The target, a putative thiamin/hydroxymethyl pyrimidine-binding YkoF domain protein from unclassified Deltaproteobacteria: MSNREKERFGMHISAQISLYPLKQQRLSPVIEEAWRILEENSLDLQKGGMSTVVSGPAEMVFNAIQEVFMRSAEKGSLSMVVTFSNACPI

The starting binder, a nanobody numbered sequentially along its chain: QVQLVESGGGVVQPGRSLRLSCAASGSTSGINKIGWYRQAPGKQRELVASILIRIEYINYADSVKGRFTISRDNSKNTMYLQMNSLKPEDTAVYYCYAFVITTSSPSYVDAGSYWGQGTQVTVSS

Modelled complex:
């Protein structure tokens, strides 16, 4: 995605995402699918052991996170915690 | 609930073109994202092209940029994928995809992802 397109779709933000599959769901497949969805939305990812940080234009970040939650929820119960920041990402 | 029906797949020689169509029906007012994915045998399903409806942002996989064009006709609830300069690497089953978000209706019956049955595209000499 070009810088011009990123500027059209909102201020640059970051979001720290933690997914907690519930009951019998395995964590790794859920996290790997979430990463794939975020990458499909042309967002920059920083993959951590406890969470994933994404950054990009706000409209795209919000839409991608909503898609991650809904597609993950189709496969089983989960909880998602997201922290949004408009500060410069690390 | 949303139903998606693909058409337009086939067998073509390298360098030729195909146009895929995806007709959407049902509760289409909540569609947030539409697009095309493809899956070659033994590989994971990958994004080809998508449109974020509200902001009209179009995204393409790097492997198809400049060759494929996604478009839609709102009056017909139909999305298209024009595939030019086809290569053997484009051989796959192509799936129409819609992501639905319902924000305000007590008649909300479904949210999430909807997929078509897929249409085969084969590029070979």

The site is mostly helical. Target Glu40, Glu59, Glu67 and Glu74 supply negative charge, Asn63 and Gln66 offer hydrogen bonds, and Phe9, Met60 and Met70 provide nonpolar surface. All structures and binding changes here come from a computational model that scores predicted interfaces, not from measurement. Mutations are in the binder, and each mutant is compared with the parent sequence, the best design so far.

## Mutant 1

Problem: What does Lys33→Leu + Asn59→Ser + Ser113→Lys do across the three binding loops (CDRs)?

Solution: It is far inferior by the score, with no reliable pose. Leucine cannot keep Lys33's salt bridge to target Glu67, one possible cause.

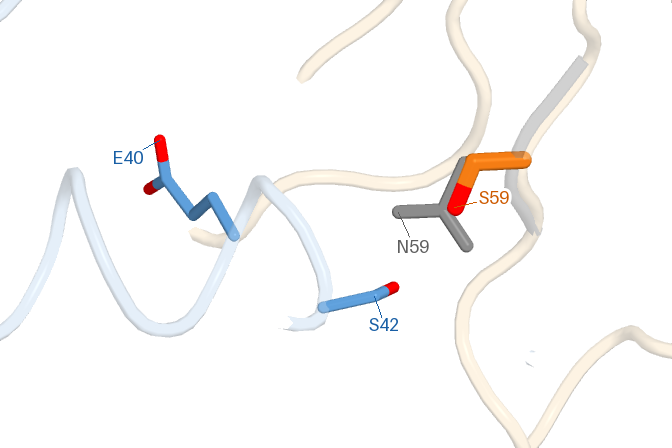
Asn59→Ser overlaid on the parent pose, old side chain gray and new orange, with target Glu40 and Ser42 blue. The close-ups each come from a single predicted structure, whose polar contacts are dashed; the text follows the consensus of the predictions, so the two can differ.

## Mutant 2

Problem: How does Ser113→Leu fare in CDR3?

Solution: By the score, it is inferior. Ser113 hydrogen-bonds to target Glu74 through its backbone, which leucine shares, and the mutant's uncertain placement leaves the loss unexplained.

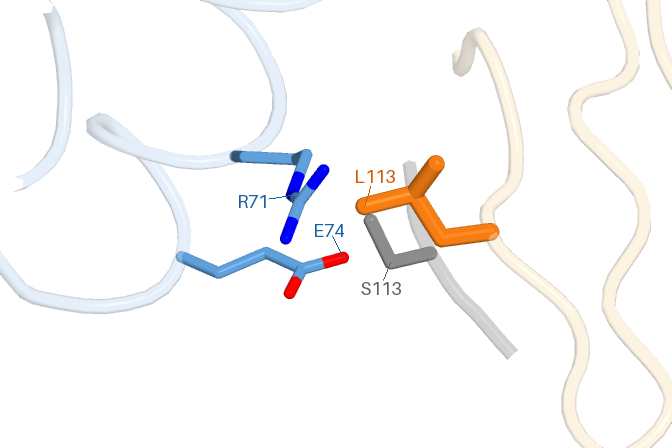
Ser113→Leu beside target Arg71 and Glu74.

## Mutant 3

Problem: What follows from Asn32→Leu + Ile55→Leu + Gly112→Leu, one leucine per CDR?

Solution: The result is inferior, and its pose is unclear. Losing the amide that bonds Asn32 to target Asn63 may matter, as may reshaping Ile55 against target Phe9 and Glu59.

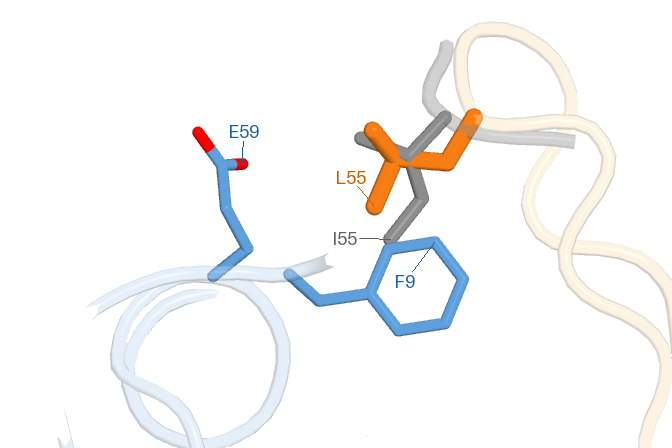
Ile55→Leu overlaid near target Phe9 and Glu59.

## Mutant 4

Problem: How does CDR3 respond to Phe99→Leu + Gly112→Tyr + Ser113→Glu?

Solution: This mutant scores as far inferior. No dependable pose emerges, but it removes a ring lying against target Gln66, Glu67 and Met70, and may bring negative charge near Glu74.

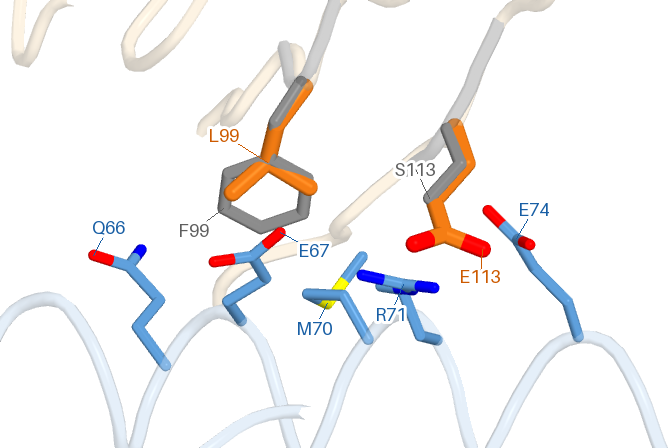
Phe99→Leu + Ser113→Glu overlaid near target Gln66, Glu67, Met70 and Glu74.

## Mutant 5

Problem: What does the polar exchange Ser113→Asn do?

Solution: Asparagine is inferior by the score. With the binder's position unresolved, the fate of the backbone bond to target Glu74 is unknown.

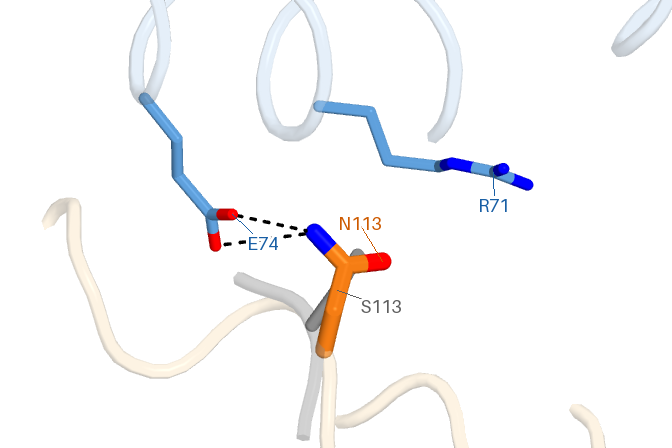
Ser113→Asn beside target Arg71 and Glu74.

## Mutant 6

Problem: What happens with Lys33→Thr + Ile101→Leu + Ser113→Tyr in CDR1 and CDR3?

Solution: The score rates it far inferior, and the pose is uncertain. The salt bridge to target Glu67 again loses its lysine, though changes beside target Gln66 and Glu74 could contribute.

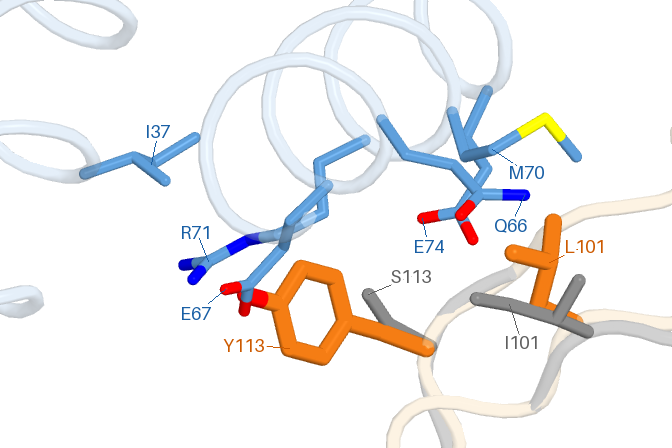
Ile101→Leu + Ser113→Tyr overlaid near target Gln66, Met70, Arg71 and Glu74.

## Mutant 7

Problem: What is the effect of Ile101→Ser in CDR3?

Solution: It is superior by the score and becomes the parent sequence. Isoleucine rests against target Gln66, whereas serine hydrogen-bonds to it, as does the backbone of binder Thr102. A small polar group seems to suit this amide, even though binder Ile55 loses contact with target Glu59.

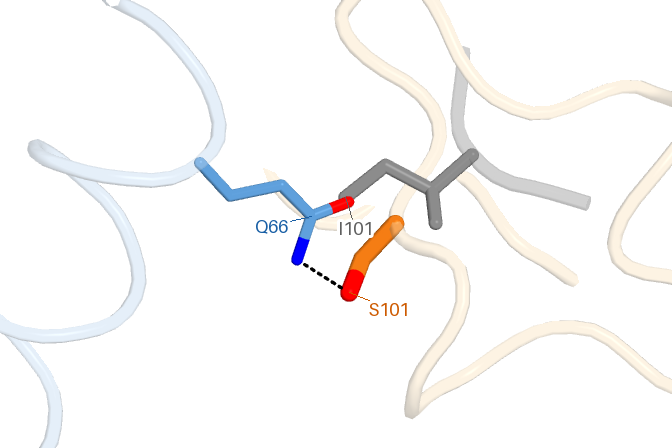
Ile101→Ser beside target Gln66.

## Mutant 8

Problem: Further along CDR3, what does Ser104→Asn do?

Solution: The score is about level, and Ser104 stays. Neither residue touches the target consistently, which probably explains the indifference.

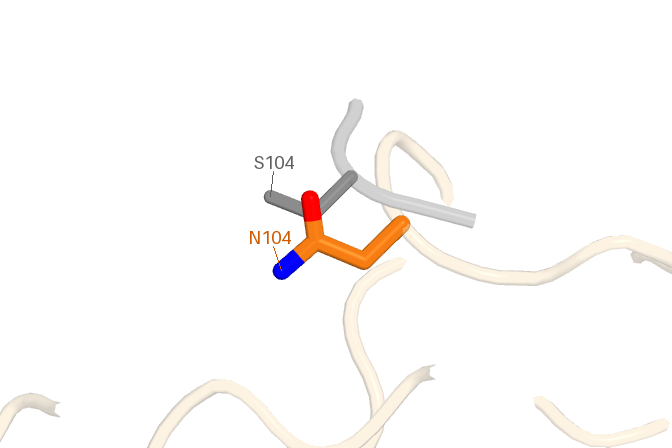
Ser104→Asn, with no target residue near enough to draw.

## Mutant 9

Problem: How does Ile55→Leu + Phe99→Met + Ser113→Gly fare in CDR2 and CDR3?

Solution: It proves far inferior and cannot be placed reliably. Packing against target Phe9 and Met60 may shift, the Phe99 ring goes, and glycine has no hydroxyl to offer target Glu74.

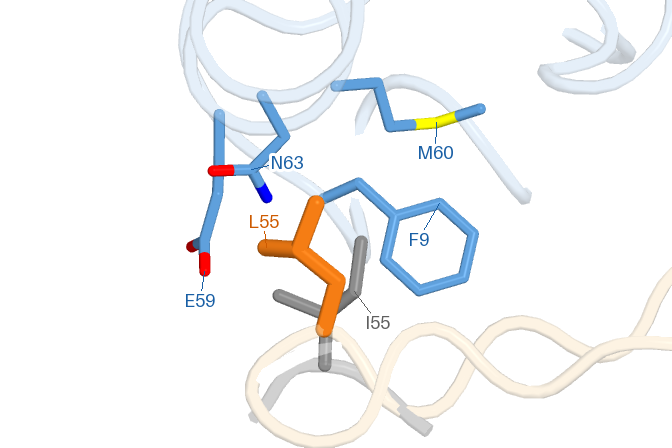
Ile55→Leu overlaid near target Phe9, Glu59, Met60 and Asn63.

## Mutant 10

Problem: What about Asn59→Ala + Phe99→Asn + Gly112→Val in the same loops?

Solution: By the score it is far inferior, with no settled pose. Alanine lacks the amide that bonds to target Glu40 and Ser42, asparagine covers less surface than phenylalanine, and valine adds bulk where glycine grazes target Met70.

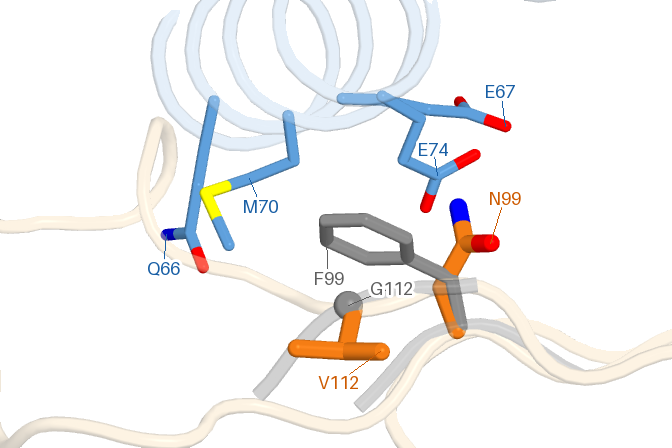
Phe99→Asn + Gly112→Val overlaid near target Gln66, Glu67, Met70 and Glu74.

## Mutant 11

Problem: What comes of Leu52→Asn + Ser101→Trp + Ser113→Tyr?

Solution: A far inferior mutant results, its placement doubtful. CDR2's nonpolar contact with target Met60 turns polar, while large rings replace the serines bonded to target Gln66 and Glu74, possibly crowding the interface.

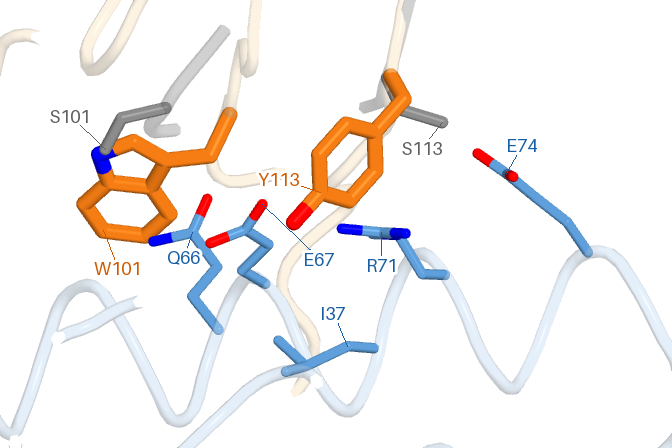
Ser101→Trp + Ser113→Tyr overlaid near target Gln66, Glu67, Arg71 and Glu74.

## Mutant 12

Problem: How does Asn32→Ala + Tyr97→Met + Phe99→Ile, in CDR1 and CDR3, compare?

Solution: It is far inferior by the score and lacks a trustworthy pose. Hydrogen-bond partners for target Asn63 and Glu67 disappear along with two aromatic rings, so the causes cannot be separated.

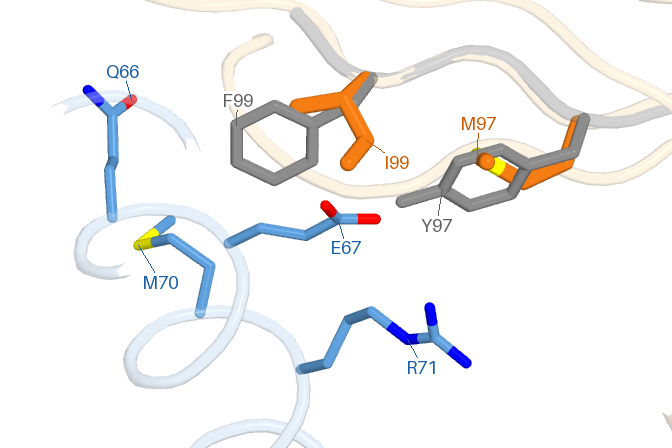
Tyr97→Met + Phe99→Ile overlaid near target Gln66, Glu67, Met70 and Arg71.

## Mutant 13

Problem: What does Asn59→Ser do alone in CDR2?

Solution: The two sequences score about equally, and Asn59 stays. Serine keeps the hydrogen bond to target Ser42 but drops the one to Glu40's backbone, which therefore looks dispensable.

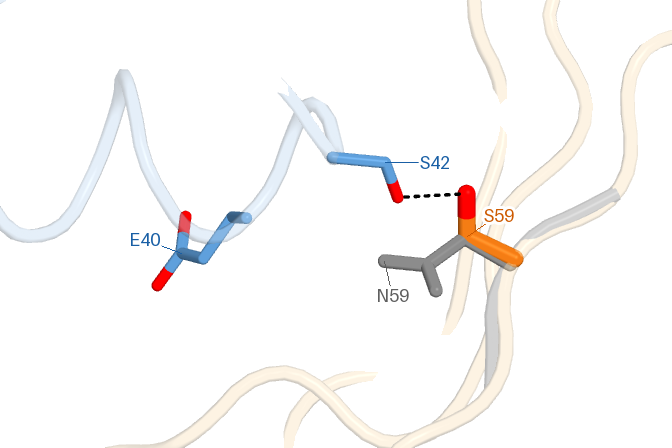
Asn59→Ser beside target Glu40 and Ser42.

## Mutant 14

Problem: What follows from Tyr97→Asp in CDR3?

Solution: Aspartate is far inferior by the score. Tyrosine hydrogen-bonds to target Glu67, while aspartate makes no lasting contact, plausibly being too short and repelled by the glutamate. Bonds from binder Tyr37 to target Arg71 and binder Ser113 to target Glu74 also vanish.

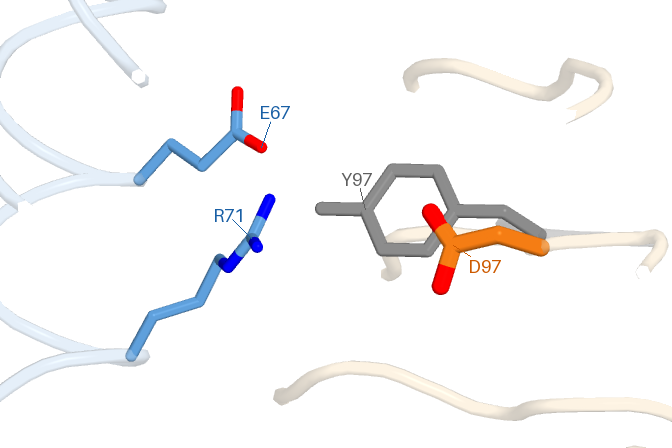
Tyr97→Asp beside target Glu67 and Arg71.

## Mutant 15

Problem: How do CDR2 and CDR3 take Arg54→Leu + Tyr97→Arg + Ser113→Val?

Solution: The combination scores as far inferior, with its pose undetermined. Leucine cannot form Arg54's salt bridge to target Glu59, and the bonds to target Glu67 and Glu74 may suffer too.

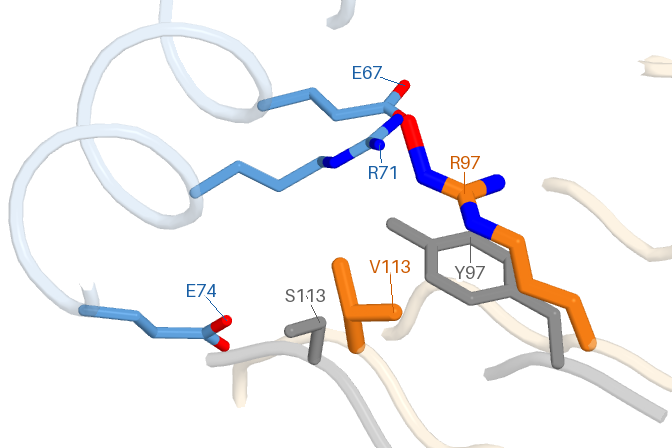
Tyr97→Arg + Ser113→Val beside target Glu67, Arg71 and Glu74.

## Mutant 16

Problem: What does Glu56→Asp + Ser101→Ile + Ser113→Leu do?

Solution: It is far inferior, without a convincing pose. Glu56 in CDR2 only brushes target Arg8, so suspicion falls on the serines bonded to target Gln66 and Glu74. Ile101 and Leu113 have each scored below serine before.

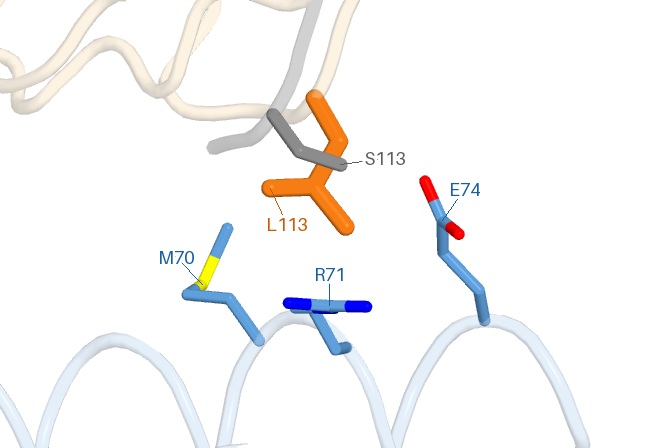
Ser113→Leu beside target Met70, Arg71 and Glu74.

## Mutant 17

Problem: How does Asn32→Ser + Ile55→Trp + Ser113→Leu fare across the three CDRs?

Solution: By the score it is superior, and all three mutations are kept. Trp55 spans target Phe9 and Met60, as isoleucine does, and also reaches Glu59. Leu113 trades a hydrogen bond for packing along target Met70, Arg71 and Glu74, while Ser32 merely skims Asn63, formerly a hydrogen-bond partner.

Elsewhere, binder Lys33 gains a salt bridge to target Glu40, loses its bond to Asn41 and approaches the like-charged Arg71. Binder Tyr37 now leans on that arginine, and binder Asn59 loses both hydrogen bonds. Broader packing may explain the gain, but no mutation earns sole credit. Leu113 is inferior alone in the starting binder, so its effect may depend on context.

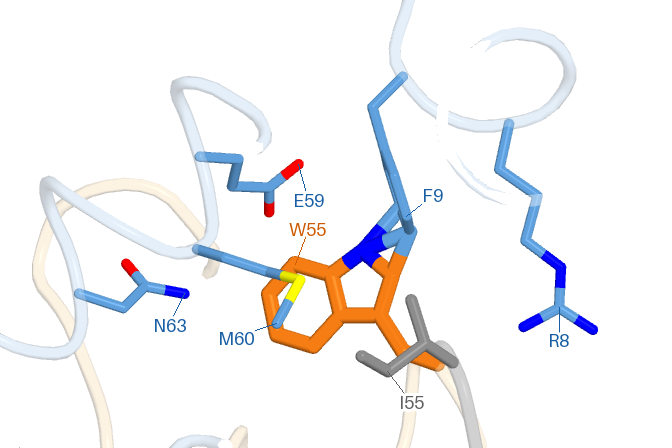
Ile55→Trp near target Phe9, Glu59 and Met60, with the old binder overlaid on the new pose.

## What the target wants

Mutant 17 is the best design, far superior to the start by the score, with a moderately confident predicted interface. It carries Asn32→Ser + Ile55→Trp + Ile101→Ser + Ser113→Leu.

Its sequence: QVQLVESGGGVVQPGRSLRLSCAASGSTSGISKIGWYRQAPGKQRELVASILIRWEYINYADSVKGRFTISRDNSKNTMYLQMNSLKPEDTAVYYCYAFVSTTSSPSYVDAGLYWGQGTQVTVSS

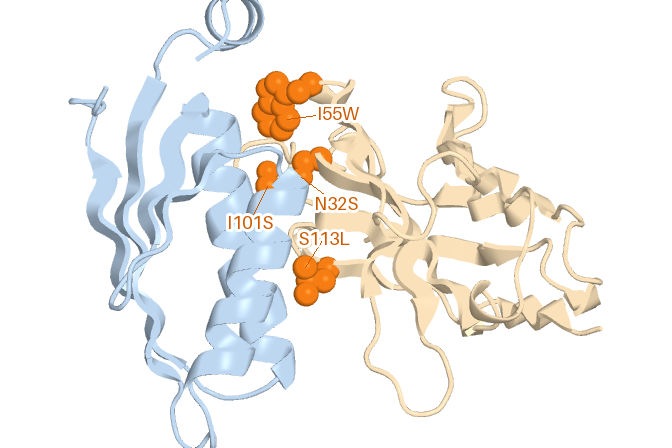
The final complex, target pale blue and binder pale orange, with side chains that differ from the start as orange spheres.

The predictions favor positive binder residues facing the target's glutamates: Lys33 at Glu40 and Glu67, and Arg54 at Glu59. They also favor aromatic binder residues along the helices, with framework Tyr37 on Glu40 and Arg71, Tyr97 bonded to Glu67, and Phe99 over Asn63, Gln66 and Glu67.

At binder position 101 they prefer small, polar serine, the only gain isolated by a single mutation. In the final model it bonds to target Asn63 while neighboring Thr102 holds target Gln66. Bulky Trp55 and nonpolar Leu113 suit the patches around target Met60 and Met70, at least together with Ser32.

The predictions disfavor aspartate at 97 and changing Ser113 alone to leucine or asparagine. Replacing Lys33, Arg54 or Phe99 also looks risky, though that evidence comes only from combined mutations.